User: What surface does this minibinder cover on its target, a DUF982 domain-containing protein from an unclassified Mesorhizobium?

Target sequence: MPITVVLNGETEEIGRVADAMDFLQRWPVDRRGPLYRTALKACGAAIAAQMSEEEAIAAFAGFARLTRVVVANDAFGVPANPEQFHKPLEK

Starting binder: PDIEDLVDFIVPIIRAFRNWLERERAKRKAAAKSSGDGASAADDDGEWVIDFIKELLELFKMLWDELRRLLQ

Backbone model:
Amino acid sequence: MPITVVLNGETEEIGRVADAMDFLQRWPVDRRGPLYRTALKACGAAIAAQMSEEEAIAAFAGFARLTRVVVANDAFGVPANPEQFHKPLEK
Amino acid sequence: PDIEDLVDFIVPIIRAFRNWLERERAKRKAAAKSSGDGASAADDDGEWVIDFIKELLELFKMLWDELRRLLQ
């Protein structure tokens, strides 16, 4: 259930909406496009009880996959950070 | 950008939005029965939904353009 992500070489496990919000607040400002805003709104909706936490975490997982920050089955030694490996779909 | 990853992102959001609409419809139906039709306009809950819908539509447009590019 928890999602493991990496940002700037720092690995985090995202199991709660609060964890996802904290990760999104550290997202590079110049890469905060529609994808980022949608994920952030989903997490915010869950905090406001407009959306279930489960649904918000699933949306965050999709965001993390699309931005290539998910530690997929490479348990250790995964790609260092998304800036080096991935470009956002759209600014 | 895999189509599967795009679907995995969009489907949970659409499901959550549909579930929210079902809950709102049920709440309005219950309120209408108790008080009649006094509440013709949504008060505060509608604003965050409209913002959410606008962001989703923009995202769908971007994803559709990307998908069309991949299929051509």

Model: Its two helices cover a largely helical face. Helix 1 runs past target Met51, Glu55, Ala58, Ala59 and Leu66, and helix 2 past target Pro34, Leu35, Arg37, Thr38 and Lys41. All structures and outcomes here come from a structural model, so they are plausible predictions that remain untested. Each variant is compared with the baseline, the best design so far, and its replacements, always in the binder, are kept only if it beats that baseline.

User: What do Met62Glu and Leu63Val do in helix 2?

Model: The pair is computed to be favorable and becomes the baseline. Glu62 rests against target Pro34 as methionine did, while Val63 gives up a faint touch on target Leu89. Binder Phe9 gains target Ala39, and binder Asp51 gains target Lys41. Neither replacement can be credited alone.

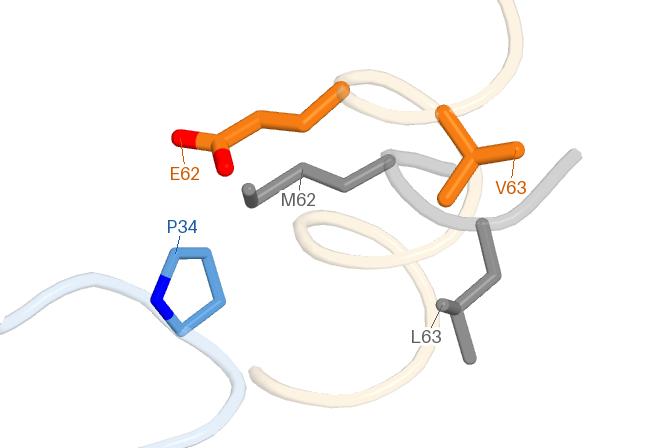
Met62Glu and Leu63Val near target Pro34, with the old binder overlaid on the new pose, old side chains gray, new ones orange and target residues blue. Here and below, any dashes link polar atoms that lie close in one sampled model; the description keeps to bonds found in a majority of the models.

User: What about Pro1Ala, at the binder's tip?

Model: It is predicted to bind worse. Proline's ring lies against target Leu89, whereas alanine finds no lasting partner. That small nonpolar contact may matter in this baseline.

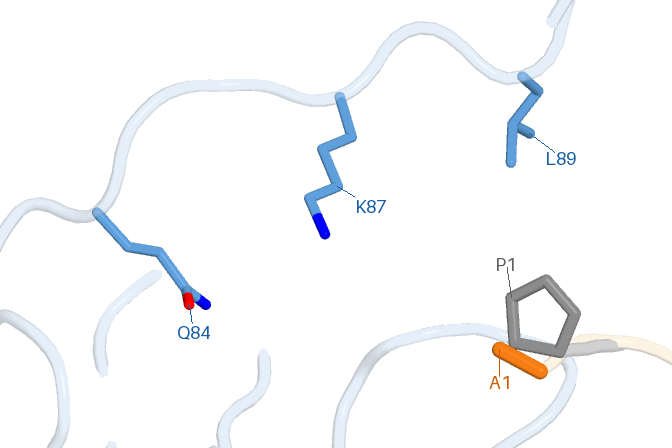
Pro1Ala with target Gln84, Lys87 and Leu89.

User: And Asp5Glu, Arg23Tyr, Phe52Leu and Glu66Asp?

Model: This variant is a poorer predicted binder. The salt bridge from binder position 5 moves from target Arg65 to Arg68, and Tyr23 loses a slight contact with target Gln50. Leu52 keeps target Thr38, Lys41 and Ala42 but misses Met51, perhaps lacking the ring's reach. Binder position 66 stays off the target.

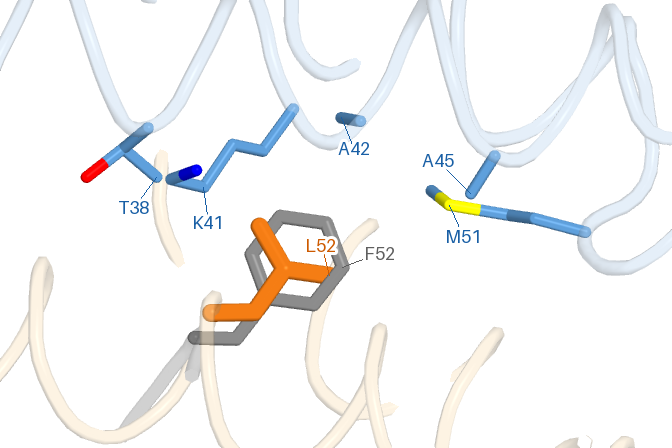
Phe52Leu among target Thr38, Lys41, Ala42 and Met51.

User: How do Phe9His, Pro12Ile, Ala16Leu and Arg23Glu fare in helix 1?

Model: They are predicted to be severely damaging, and the binder can no longer be placed reliably. In the baseline, binder Phe9 fills a mostly nonpolar patch including target Leu35, Gly62, Phe63 and Leu66. Polar histidine may suit it poorly, though the larger Leu16 could also crowd target Met51.

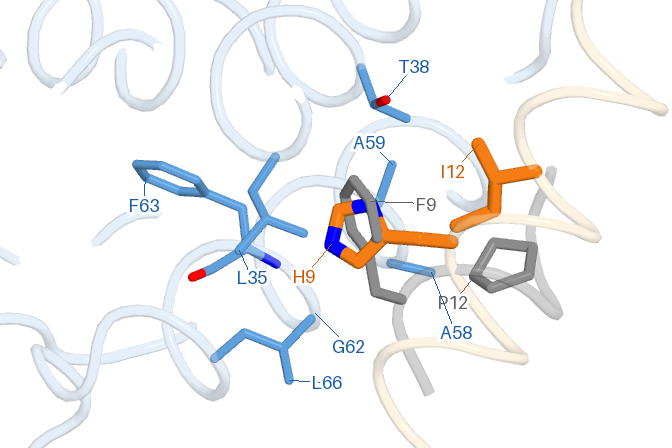
Phe9His and Pro12Ile by target Leu35, Ala58, Phe63 and Leu66.

User: What happens with Asp2Met and Glu55Leu?

Model: The combination is computed to be unfavorable. Met2 only grazes target Leu66 and Arg68. Binder Leu55 still lies against target Arg37 and Thr38, but loses glutamate's salt bridge to Arg37 and its contact with Lys41.

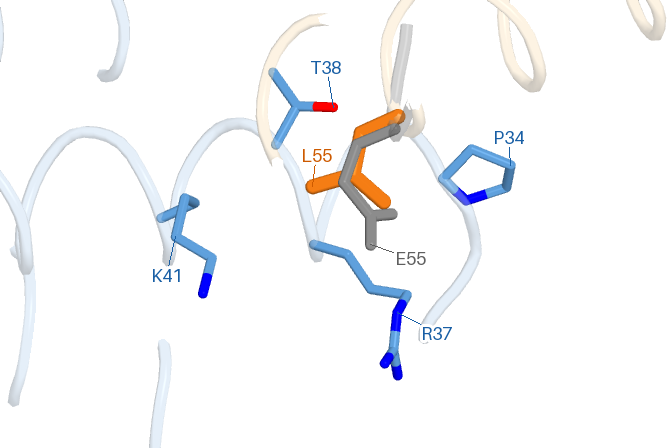
Glu55Leu beside target Arg37, Thr38 and Lys41.

User: And Glu55Leu by itself?

Model: It is predicted to bind worse. Leucine touches target Arg37, Thr38 and Lys41 just as glutamate does, but cannot pair with arginine's positive charge, and binder Phe9 loses target Ala39. In this baseline, nonpolar contact apparently does not repay the missing salt bridge.

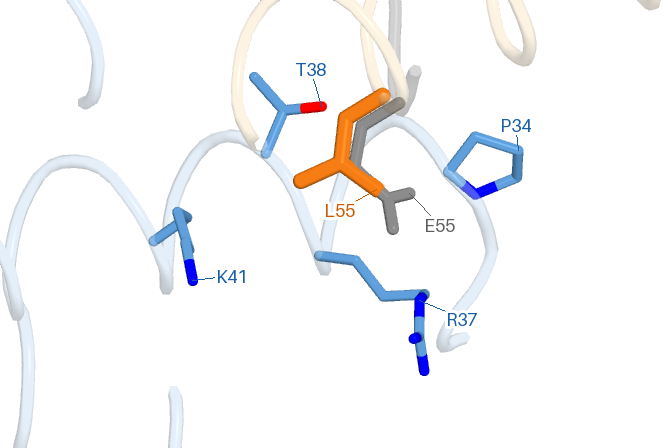
Glu55Leu alone, with target Pro34, Arg37, Thr38 and Lys41.

User: What comes of Pro1Ser with Trp48Phe?

Model: They make a poorer predicted binder, whose position on the target is uncertain. Binder Pro1 had touched target Leu89, and binder Trp48 target Gln50. Both side chains shrink, but without a dependable structure the cause stays open.

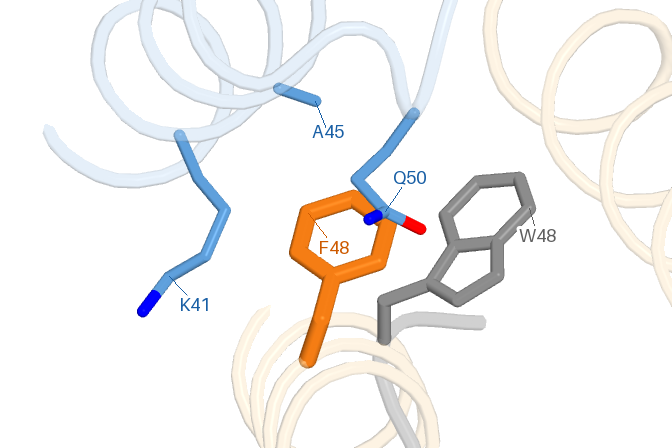
Trp48Phe near target Lys41, Ala45 and Gln50.

User: How about Leu6Val, Arg15Trp, Phe52Ile and Glu66Thr?

Model: The set is predicted to be damaging. Val6 only brushes target Leu66, and Ile52 keeps target Lys41 while losing Thr38, Ala42 and Met51. Trp15 settles against target Glu55, and Thr66 has no partner. The shorter, branched side chains at binder positions 6 and 52 may cover the surface less well.

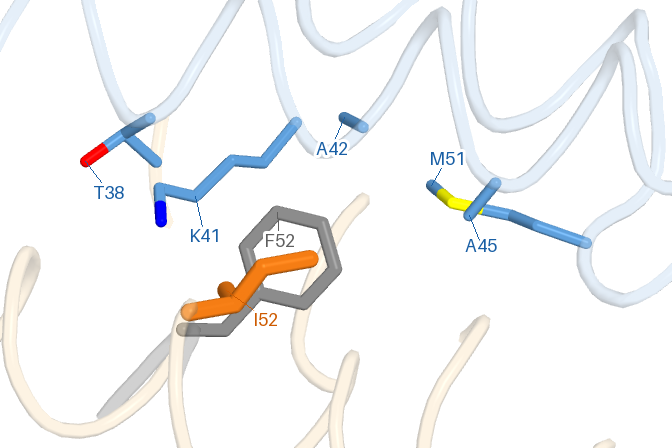
Phe52Ile with target Thr38, Lys41, Ala42 and Met51.

User: Suppose Ala30Thr accompanies Glu55Leu?

Model: That pairing is computed to be unfavorable. Binder position 30 stays clear of the target, while binder Leu55 loses the salt bridge to target Arg37 and the contact with Thr38. The result resembles Glu55Leu alone.

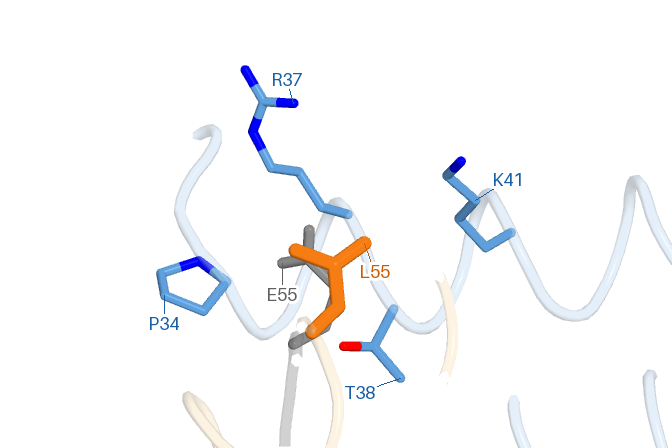
Glu55Leu facing target Arg37, Thr38 and Lys41.

User: What do Trp20Tyr and Leu59Ala bring?

Model: They give a better predicted binder, which becomes the baseline. Tyr20 lightly touches target Gln50, where tryptophan had no lasting contact. Binder Ala59 keeps target Leu35 and adds Pro34, and binder Glu55 gains a backbone hydrogen bond with target Thr38. A smaller side chain may let helix 2 sit closer, although its effect is not isolated.

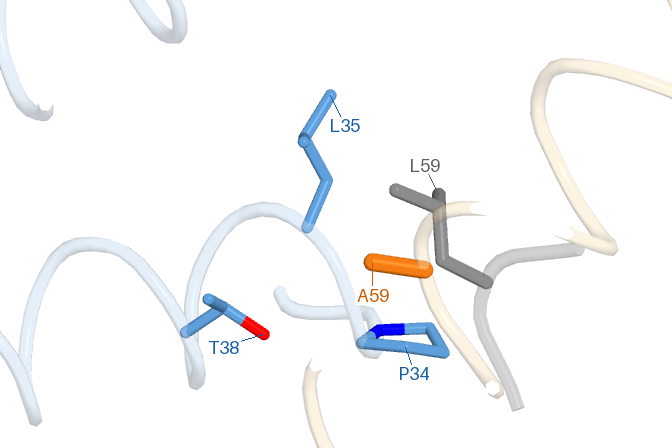
Leu59Ala against target Pro34, Leu35 and Thr38.

User: And Ala16Arg, Glu55Ala, Glu58Asp and Ala59His?

Model: This variant is predicted to bind far worse, with no reliable placement. Binder Ala16 had nestled against target Met51 and Glu55, and binder Ala59 against target Pro34 and Leu35. Bulky replacements may not fit there, and binder position 55 also gives up most of its side chain.

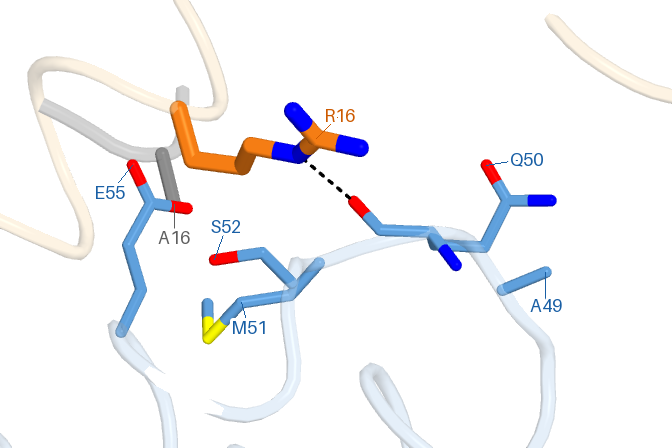
Ala16Arg near target Gln50, Met51 and Glu55.

User: What about Ile13Leu, Phe17Leu, Glu58Lys and Leu70Glu?

Model: Together they are predicted to be advantageous, and all enter the baseline. Leu13 retains target Ala59, Leu17 begins to brush target Met51, and binder Tyr20 settles onto target Gln50. Lys58 keeps target Pro34 despite the charge reversal, while Glu70 has no steady partner. The gain may reflect a subtly improved fit along helix 1.

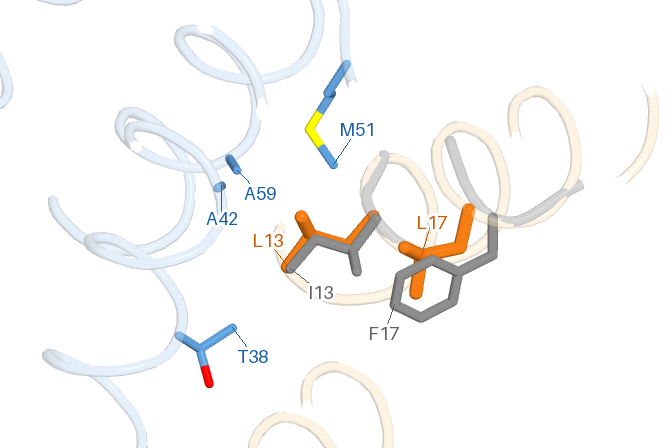
Ile13Leu and Phe17Leu near target Met51 and Ala59, with the old binder overlaid on the new pose.

User: How do Pro1Ala, Glu4Met, Phe9Val and Leu17Ala turn out?

Model: They are computed to be strongly unfavorable, leaving no trustworthy arrangement of the complex. Valine is probably too short to span target Leu35, Thr38, Gly62, Phe63 and Leu66 as binder Phe9 does. That is the likeliest cause, since the other replaced residues had little or no target contact.

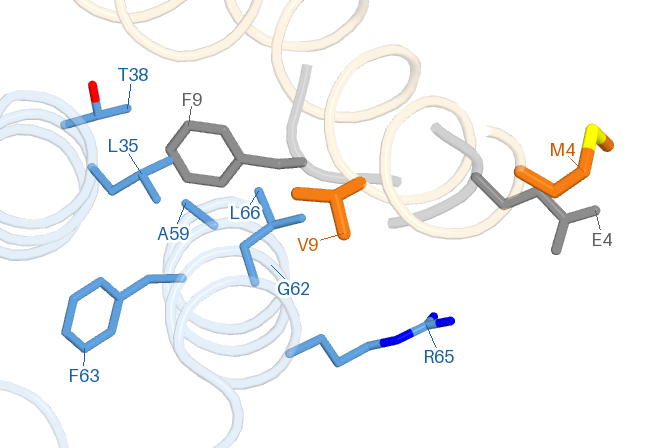
Phe9Val and Glu4Met with target Leu35, Phe63, Arg65 and Leu66.

User: And Pro1Ile with Leu6Ser?

Model: The variant is predicted to bind worse. Binder Pro1 and Leu6 both rest on target Leu66 in the baseline, and their replacements only skim it. Small, polar serine is probably a poor partner for that leucine.

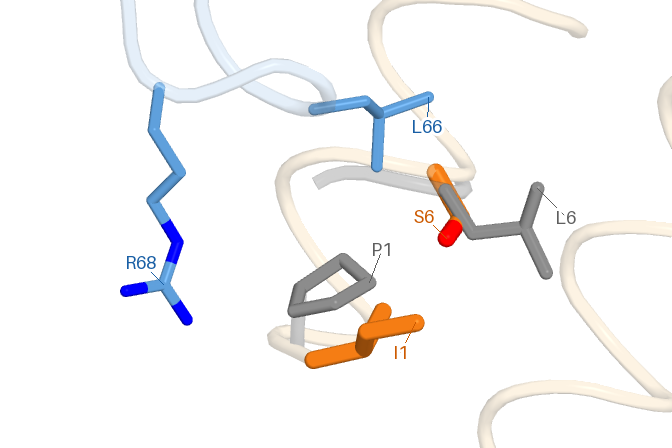
Pro1Ile and Leu6Ser beside target Leu66 and Arg68.

User: What follows from Leu13Glu and Asn19Ala?

Model: The result is a far poorer predicted binder that cannot be positioned with confidence. Glu13 would put a charge against nonpolar target Ala59, and Ala19 cannot make asparagine's hydrogen bond to target Glu55. Either change could be costly.

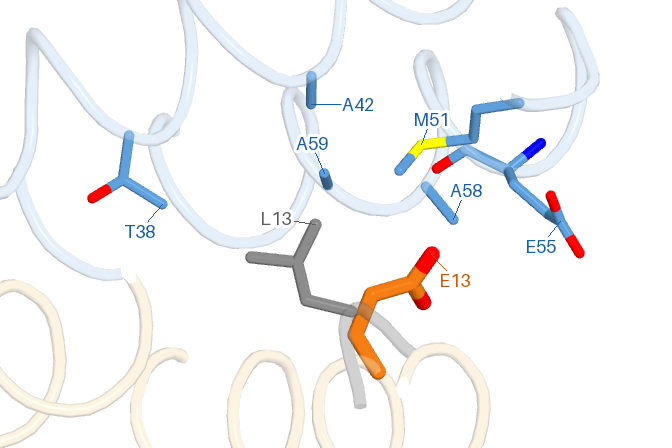
Leu13Glu near target Met51, Glu55 and Ala59, with the variant overlaid on the earlier design's pose.

User: What do Phe9Trp and Glu55Ala do?

Model: They are predicted to be damaging. Trp9 keeps most of the nonpolar patch but loses target Phe63, and binder Leu6 leaves target Leu66, so the bigger ring may fit awkwardly. Binder Ala55 retains the backbone hydrogen bond with target Thr38 but loses Pro34 and Arg37, salt bridge included.

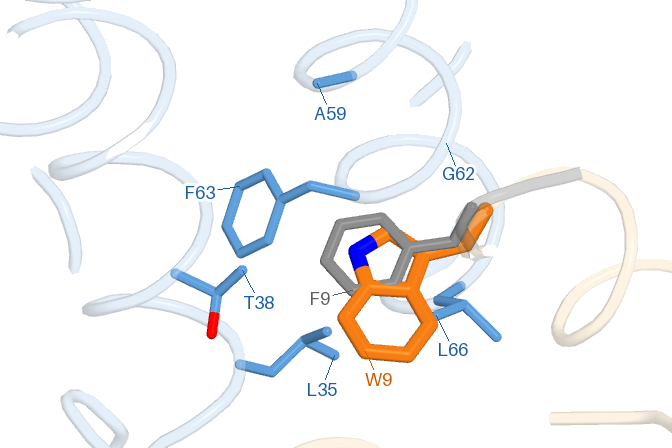
Phe9Trp among target Leu35, Thr38, Phe63 and Leu66.

User: How about Leu13Met, Ala16Glu, Leu17Ile and Ala59Pro?

Model: This set is predicted to bind much worse, and its placement is unresolved. Proline could disrupt helix 2 where it meets target Pro34 and Leu35. Binder Glu16 would also bring bulk and like charge next to target Glu55. The replacements at binder positions 13 and 17 are chemically milder.

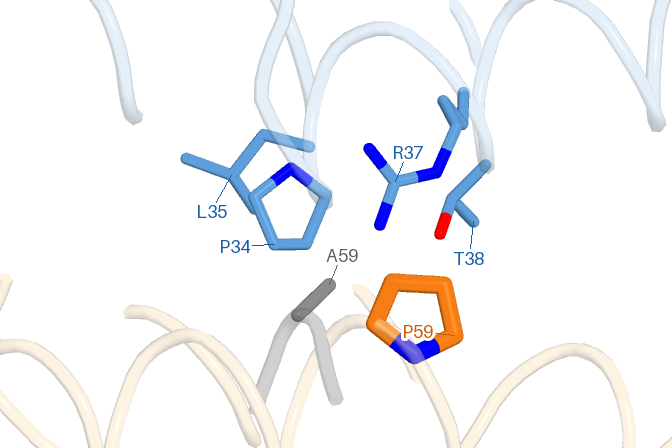
Ala59Pro by target Pro34, Leu35, Arg37 and Thr38.

User: And Pro12Thr, Arg15Asn, Trp48Phe and Glu55Leu?

Model: The group is computed to be favorable and becomes the baseline. Thr12 gains target Ala58, Asn15 grazes target Glu55, and Phe48 keeps target Ala45 and Gln50. Binder Leu55 loses the salt bridge but covers target Pro34, Arg37, Thr38 and Lys41, while binder Glu62 gains a hydrogen bond to the backbone of target Leu35.

Removing a proline may also relieve helix 1. Since Glu55Leu was unfavorable alone in an earlier baseline, it may either suit these new surroundings or be offset by its companions.

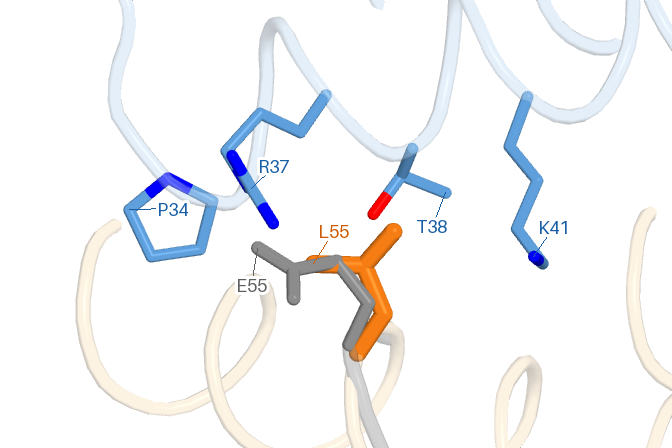
Glu55Leu set against target Pro34, Arg37, Thr38 and Lys41.

User: What does Pro1Ser do by itself?

Model: It is predicted to bind better and is kept. Neither proline nor serine holds a steady target contact here, so contacts do not explain the gain. Unlike in the earlier baselines, proline has no interaction to lose.

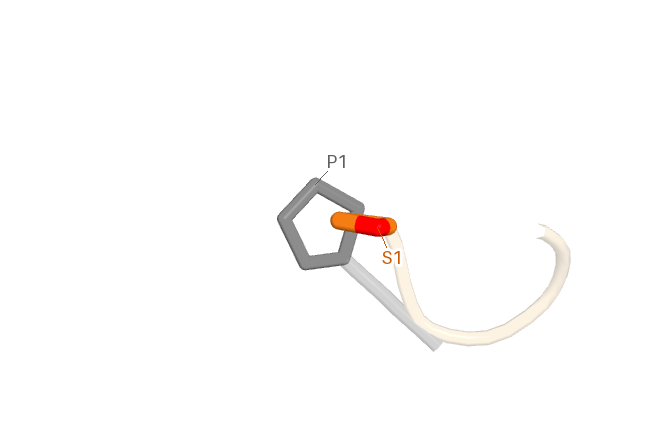
Pro1Ser, with no target residue close enough to draw.

User: Which design is best overall?

Model: That last variant is a far better predicted binder than the start, with a confidently modelled interface.

Final binder: SDIEDLVDFIVTLINALRNYLERERAKRKAAAKSSGDGASAADDDGEFVIDFIKLLLKAFKEVWDELRRELQ

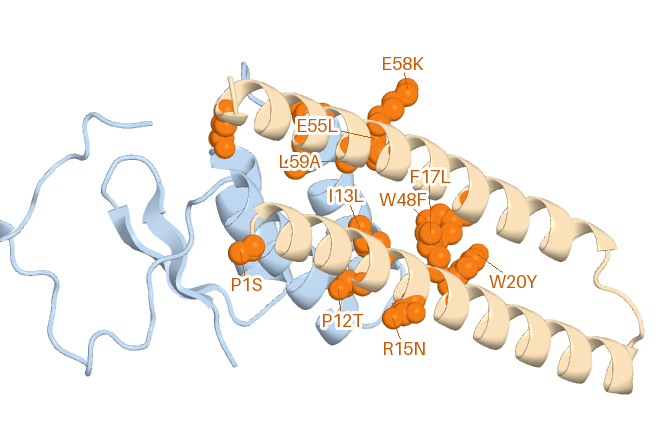
The final complex, with the target pale blue, the binder pale orange and side chains that differ from the start as orange spheres.

User: So what does this target want from a binder?

Model: The predictions favor a nonpolar core, though most evidence comes from grouped replacements. On helix 1, that means binder Phe9 among target Leu35, Thr38, Gly62 and Leu66, binder Leu6 on target Leu66, and binder Leu13 on target Ala59. On helix 2, it means aromatic rings: binder Phe52 across target Lys41, Ala42 and Met51, and Phe48 by target Ala45 and Gln50.

Binder positions 16 and 59 appear to need small side chains such as alanine. Binder position 55 can be glutamate paired with target Arg37, or leucine in the final surroundings. Polar contacts line the edges: binder Asp5 with target Arg65, binder Asp2 and Glu70 with target Arg68, binder Asn19 with target Glu55, and binder Arg23 and Glu62 with the target's backbone.

The predictions argue against replacing binder Phe9, shortening binder Leu6 or Phe52, burying a charge at binder position 13, and putting bulk or proline in the tight spaces held by those alanines.